A minibinder for a DUF4878 protein from Clostridium tyrobutyricum

The target is a DUF4878 domain-containing protein from Clostridium tyrobutyricum. Its site is an exposed stretch of beta strand, with flanking loops and the nearby C-terminal tail. Nothing here has been assayed: all structures and effects on binding are model predictions.

Target sequence: MKGFDILIKNKKYILFVTIFIFTFVFTSCNKNTQNSNIDRNEIYTIVKESFLTQSGYSNEISKHMSEAVFNNINVYKVYSLNDKQYKKPVKINLDLKQKSQETKNGTTYENMIYSITIKDSQNKTISGSCDVPVKFTIQAANDTWYITNKEEPA

Starting binder, 88 residues: MSVDEVVKILEEALKEPKKISKEEAKEVLEILKEYGEEFVVSMVPINGSAVRIKRVKISEMLKKLGEDVKYVELRLEEDGLYVKPLGV

This is the structural model for those sequences.
């Protein structure tokens, strides 16, 4: 009975190690491609943070987005939220949806739709934009990606 | 236009977007201003269903109802009166 338990534990241990190694190798294979698939959840997360952050153009955002793009989407850069006529604090609501992604000649385009509503402390609307299509231009290299441009209607 | 007519228009605009003439819209806005309302939410179409919104003084909204506007769509929400000028 104890020999059987030892064999079962070793078999499970070998299987666990094999699965762990297999996962690790799979990740390494992705690292070796110049034109890797871009994690759309990571793009969504960085874009959402870039819209909403009060911390400015942080080191983490700068790894994935140009300062020009950041300044054109960040709510605290785009809207005049410090205007004395507004009762503070202001409330910001973002609805951000991923629509589609295309890749042409090594350049990736991420299409999204965003809505921003900014309200004063009395729940009165100050400013915003509703259902705005936006296209981000993304360069992918090795295991990383970078947003270089943004296009939206004027 | 009477105050009662303005109230009726606003009650309808609370239920669903209400399209009125530019002339009716100017009268509604003037009466609201006379009764102490200072602001509305301007809606500017961009592309398709996309719009920009901004709180503006009623006096500024009245200036935006120029010759290229035929109708105004009103929508009354908890957070303000939304005013969308329509052309042709």
């Amino acid at each position: 009975m104890k020999g059987f338990d030892i064999l079962i534990k070793n078999k499970k241990y070998i299987l666990f190690v094999t699965i762990f190694i297999f996962t690790f190798v799979f990740t390494s294979c992705n690292k070796n491609t110049q034109n890797s698939n871009i994690d759309r959840n990571e793009i969504y997360t960085i874009v959402k943070e870039s819209f909403l952050t009060q911390s400015g153009y942080s080191n983490e955002i700068s790894k994935h987005m140009s300062e020009a793009v950041f300044n054109n989407i960040n709510v605290y850069k785009v809207y005049s939220l410090n205007d004395k006529q507004y009762k503070k604090p202001v409330k910001i609501n973002l609805d951000l949806k991923q629509k589609s992604q295309e890749t042409k000649n090594g350049t990736t385009y991420e299409n999204m739709i965003y809505s921003i509503t900014i309200k004063d402390s009395q729940n009165k609307t100050i400013s915003g934009s509703c259902d705005v299509p936006v296209k981000f231009t993304i360069q992918a290299a090795n295991d990383t990606w970078y947003i270089t441009n943004k296009e939206e209607p004027a | 236009m009477s105050v009662d007519e303005v109230v009726k228009i606003l009650e309808e605009a609370l239920k669903e977007p209400k399209k009125i003439s530019k002339e009716e819209a100017k009268e509604v806005l003037e009466i609201l201003k006379e009764y102490g309302e200072e602001f509305v939410v301007s809606m500017v179409p961009i592309n398709g269903s996309a719009v920009r919104i901004k709180r503006v003084k009623i006096s500024e909204m009245l200036k935006k109802l120029g010759e290229d506007v035929k109708y105004v769509e009103l929508r009354l929400e908890e957070d303000g009166l939304y005013v969308k000028p329509l052309g042709v």

The binder's third strand pairs with the target, with V51, I53 and R55 making backbone hydrogen bonds to target C130, G128 and I126. At one end, binder R52 forms a salt bridge with target E152; at the other, binder D79 and Y82 hydrogen-bond to target T125. Each candidate is built from and compared with the best design so far, the parent.

The first candidate combines S49V, K54Y and Y82F, for a large predicted loss. The model cannot place it reliably. Binder S49 and K54 only graze the target, whereas Y82F removes the hydroxyl that bonds to target T125. That is a plausible cause, though the three edits cannot be separated.

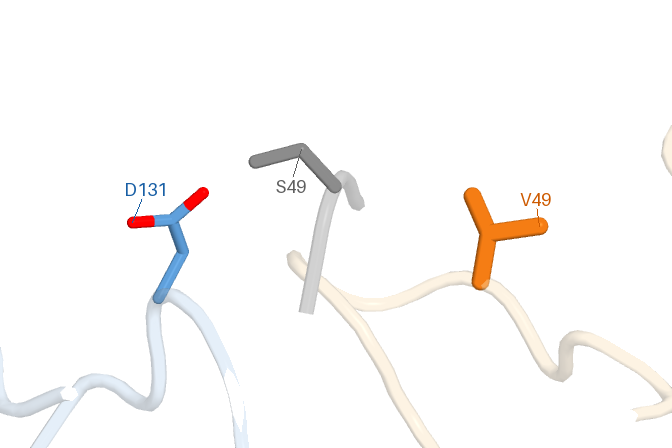
S49V overlaid on the parent's pose near target D131, with the old side chain gray, the new one orange and the target blue. Each close-up shows one of several predicted models, with close polar atoms joined by dashes; the description keeps to bonds found in a majority of the models.

With K54Y, E78L and D79A, computed binding drops sharply and no dependable pose emerges. Binder loop residue E78 only brushes target K124, but D79 has a salt bridge to target K119 and a hydrogen bond to T125. Alanine's side chain can supply neither.

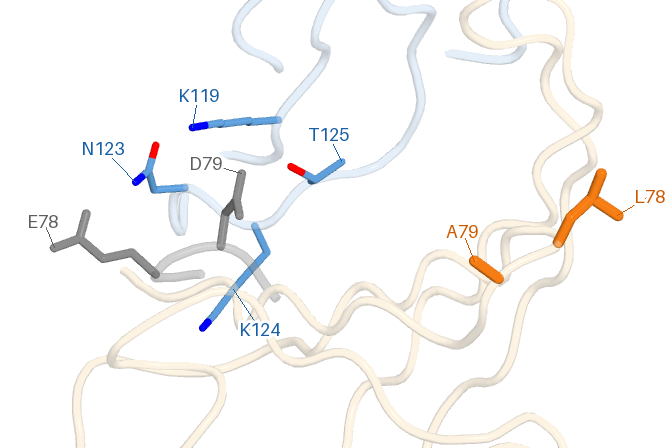
D79A and E78L overlaid on the parent's pose, with target K119, N123, K124 and T125.

L14E with F39K outperforms the parent in silico. Position 14, in the first helix, has no steady target contact before or after, and position 39, in the second strand, gives up a faint touch on target Q85. The pose shifts, however: binder R52 gains a hydrogen bond to the backbone of target P153, and R55 and D79 to that of T125. Some packing goes, as does R55's salt bridge to target D120. The benefit seems indirect, and both edits are carried forward.

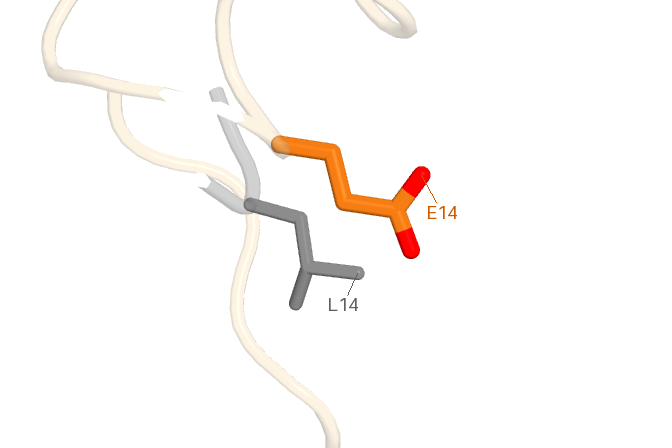
L14E, with no target residue near enough to draw.

V41L and K54D together give a large predicted loss, with no trustworthy pose. Both original residues touch lightly, V41 at target T125 and K54 at I126 and S127. The added bulk or reversed charge might disturb the binder's sheet, but the contacts do not explain the result.

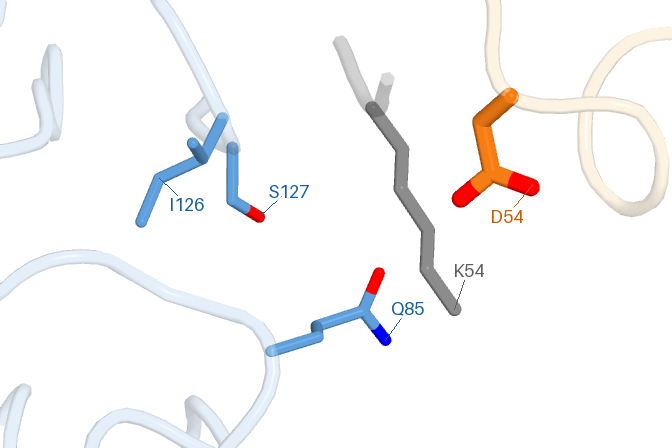
K54D overlaid on the parent's pose, with target Q85, I126 and S127.

Next come K39Y, V51F and K64L, and computed binding goes down. Binder F51 keeps valine's backbone bond and packing with target C130, Y39 skims Q85, and position 64 stays off the interface. As the pose shifts, binder I53 packs more widely and R55 regains target D120, but the R52 and R55 bonds to the P153 and T125 backbones disappear. Those backbone bonds may matter more than the salt bridge.

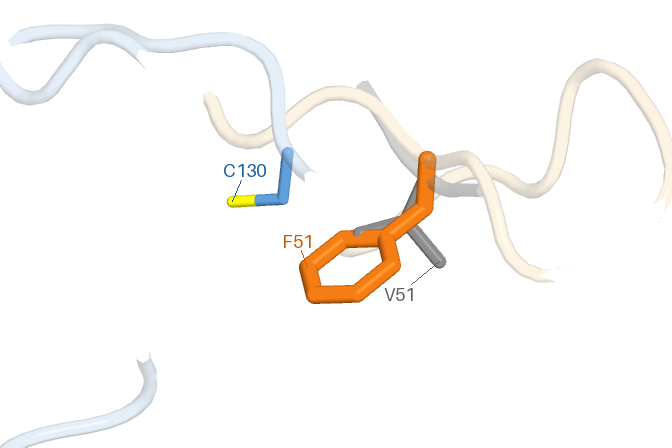
V51F beside target C130, with the parent overlaid on the new pose.

A candidate carrying K54M and R55E underperforms badly in silico and has no settled pose. In the parent, R55 lies against target I126 and bonds to the backbones of I126 and T125. Glutamate is shorter, oppositely charged and unable to donate a side-chain hydrogen bond, making it a likelier cause than the edit at lightly engaged K54.

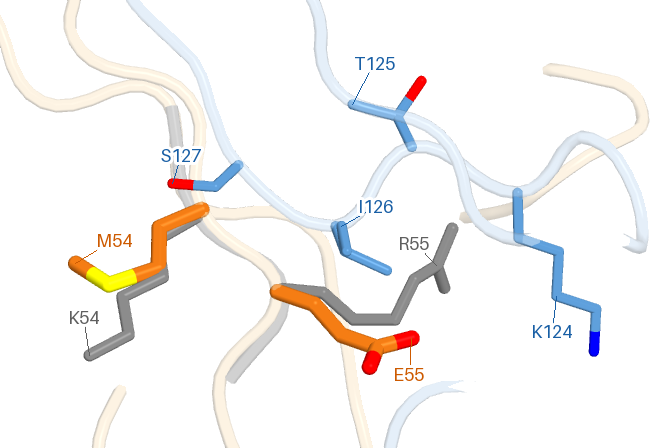
R55E and K54M overlaid on the parent's pose, with target K124 through S127.

V41K plus A50T also brings a steep predicted loss and no credible pose. Binder A50 rests its methyl against target V132, where branched, polar threonine may not fit. Lysine at the edge of the interface, near target T125, could also be responsible.

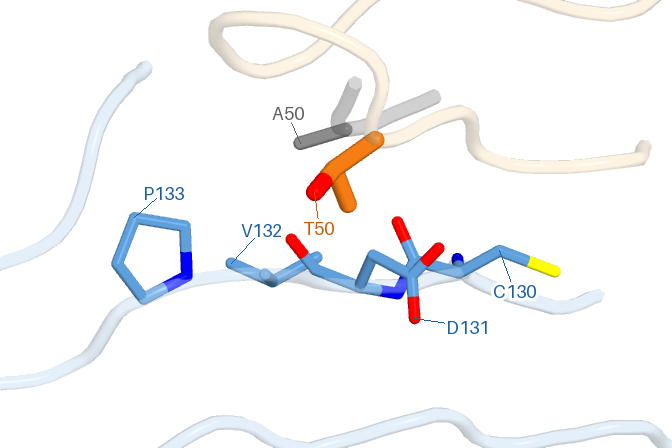
A50T overlaid on the parent's pose, with target C130 through P133.

When R55L is paired with Y82R, computed binding falls a long way and the placement becomes uncertain. Both positions hydrogen-bond to target T125 in the parent. Leucine has no polar tip, and flexible arginine probably cannot present a donor where tyrosine holds its hydroxyl.

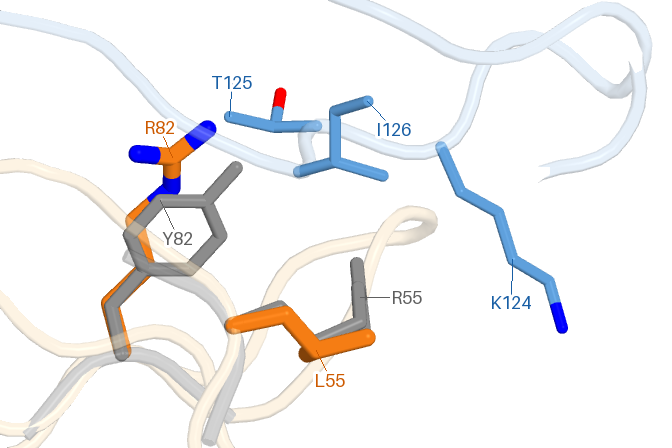
R55L and Y82R overlaid on the parent's pose, with target K124, T125 and I126.

V3L, S42L and V51L yield a predicted gain. Positions 3 and 42, in the first helix and second strand, make no steady target contact either way. L51 preserves the backbone bond and packing with target C130, and the pose shifts. Leucine may fill that spot better, or the other edits may steady the fold. All three pass into the new parent, where K39 now hydrogen-bonds to target Q85.

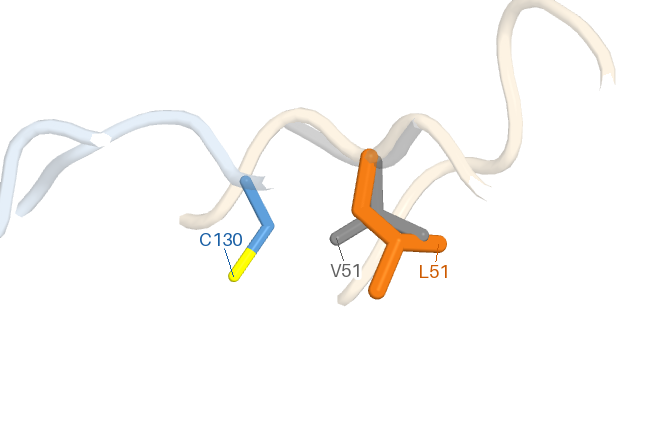
V51L beside target C130.

The combination of K18F, K54Y and S59E underperforms in silico. Positions 18 and 59 remain off the interface, and Y54 grazes target I126 and S127 just as lysine does, so tyrosine is compatible with a bound pose here. Binder E14 picks up contact with target Y13, outside the main site. None of this accounts for the decline.

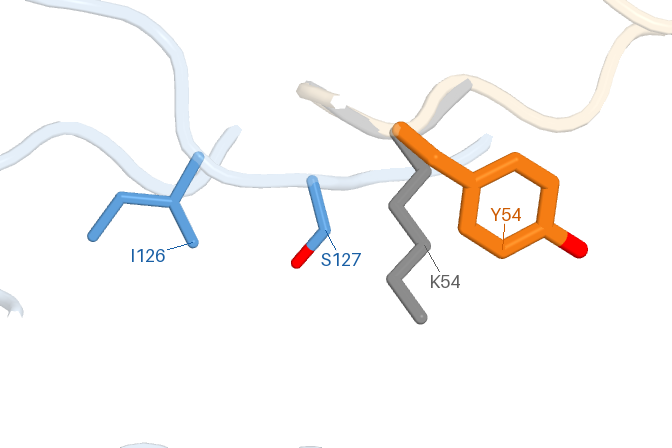
K54Y near target I126 and S127, with the parent overlaid on the new pose.

For A50D with L51F, the predicted loss is large and no reliable complex forms. Aspartate would put a charge against hydrophobic target V132. Since F51 keeps its contacts with target C130 in an earlier candidate, suspicion falls mainly on position 50.

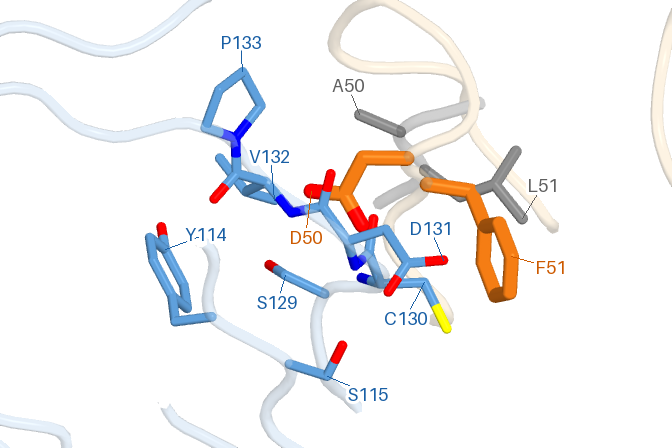
A50D and L51F overlaid on the parent's pose, with target Y114, S115 and S129 through P133.

N47T and R55H send computed binding far down. Yet T47 still lies against target P153, and H55 reproduces arginine's contacts with T125 and I126. Histidine's shorter reach and mostly neutral ring may matter, but the contacts themselves offer no explanation.

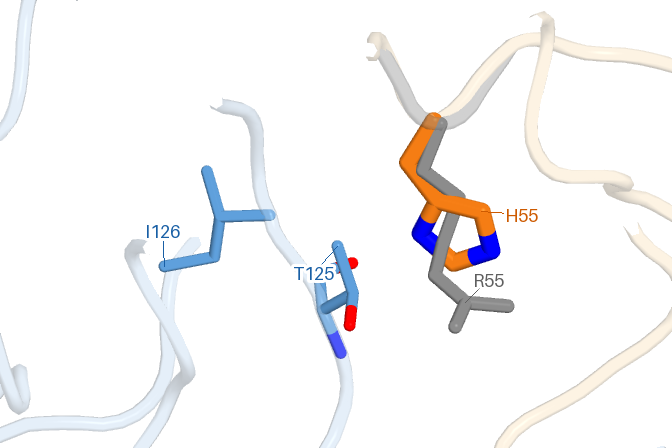
R55H near target T125 and I126, with the parent overlaid on the new pose.

A50I, L51W and R55L underperform by a wide margin in silico, leaving the pose unresolved. The first two add bulk against target V132 and C130, which could hold the paired strands apart, while the third removes the polar group reaching toward T125.

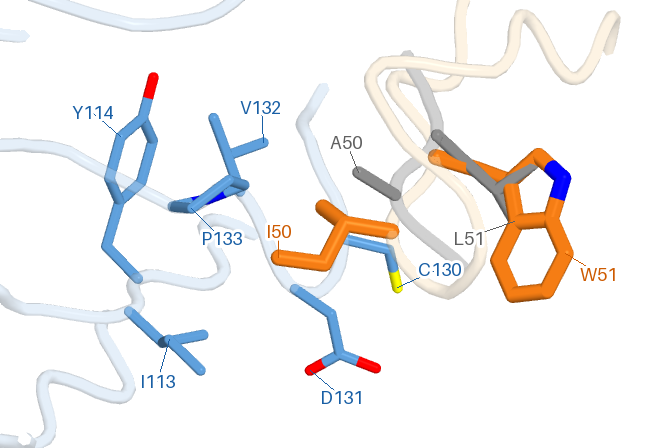
A50I and L51W overlaid on the parent's pose, with target I113, Y114 and C130 through P133.

With K39L and R55K, there is a large predicted loss. L39 cannot make lysine's hydrogen bond to target Q85. K55 keeps the pairing and packing with target I126 but loses the bond to the T125 backbone, suggesting that positive charge alone does not replace arginine. A new contact between binder E78 and target F16 does not compensate.

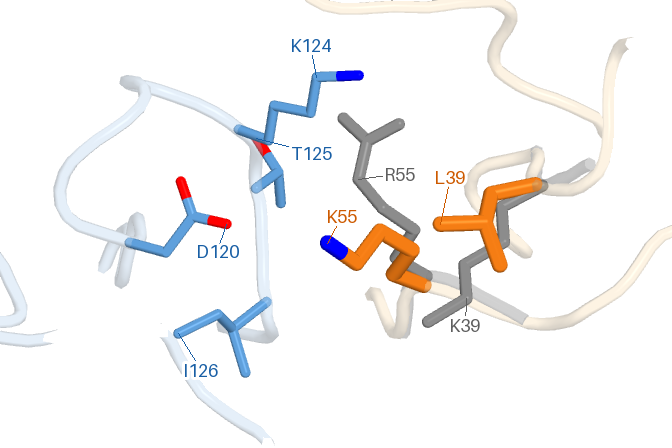
R55K and K39L near target D120 and K124 through I126, with the parent overlaid on the new pose.

R55E with D79E lowers computed binding greatly, and the model finds no convincing pose. Parent D79 sits against target K124 and bonds to both the side chain and backbone of T125. Glutamate's extra carbon may spoil that geometry, while E55 discards arginine's donors and adds another acid in the same region.

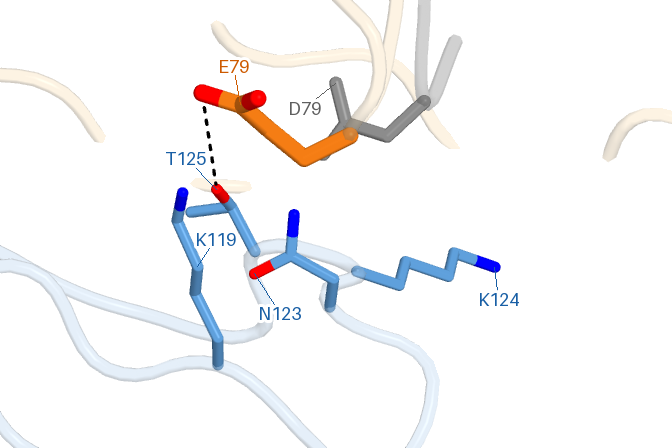
D79E with target K119, N123, K124 and T125.

The best design carries V3L, L14E, F39K, S42L and V51L. It far outperforms the start in silico, with a confidently modelled interface.

Final sequence: MSLDEVVKILEEAEKEPKKISKEEAKEVLEILKEYGEEKVVLMVPINGSALRIKRVKISEMLKKLGEDVKYVELRLEEDGLYVKPLGV

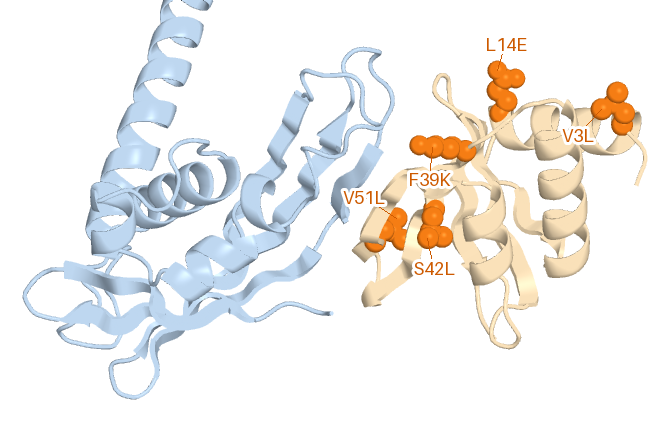
The final complex, target pale blue and binder pale orange, with side chains that differ from the start as orange spheres.

The predictions favor a binder strand paired through positions 51, 53 and 55 with target C130, G128 and I126. Along it they favor small alanine at 50 against target V132, aliphatic side chains at 51 and 53, and arginine at 55. Binder R52, never edited, links target Y114, S129, E152 and P153, with binder I46 and N47 packing nearby. The other end appears to want precise hydrogen bonding to target T125 from binder R55, D79 and Y82, while binder K39 reaches target Q85.

Larger or charged residues at 50, aromatics at 51, and replacements at 54, 55, 79 or 82 all accompany predicted losses and look best avoided. No edit is tested alone, so these preferences remain inferences from combinations.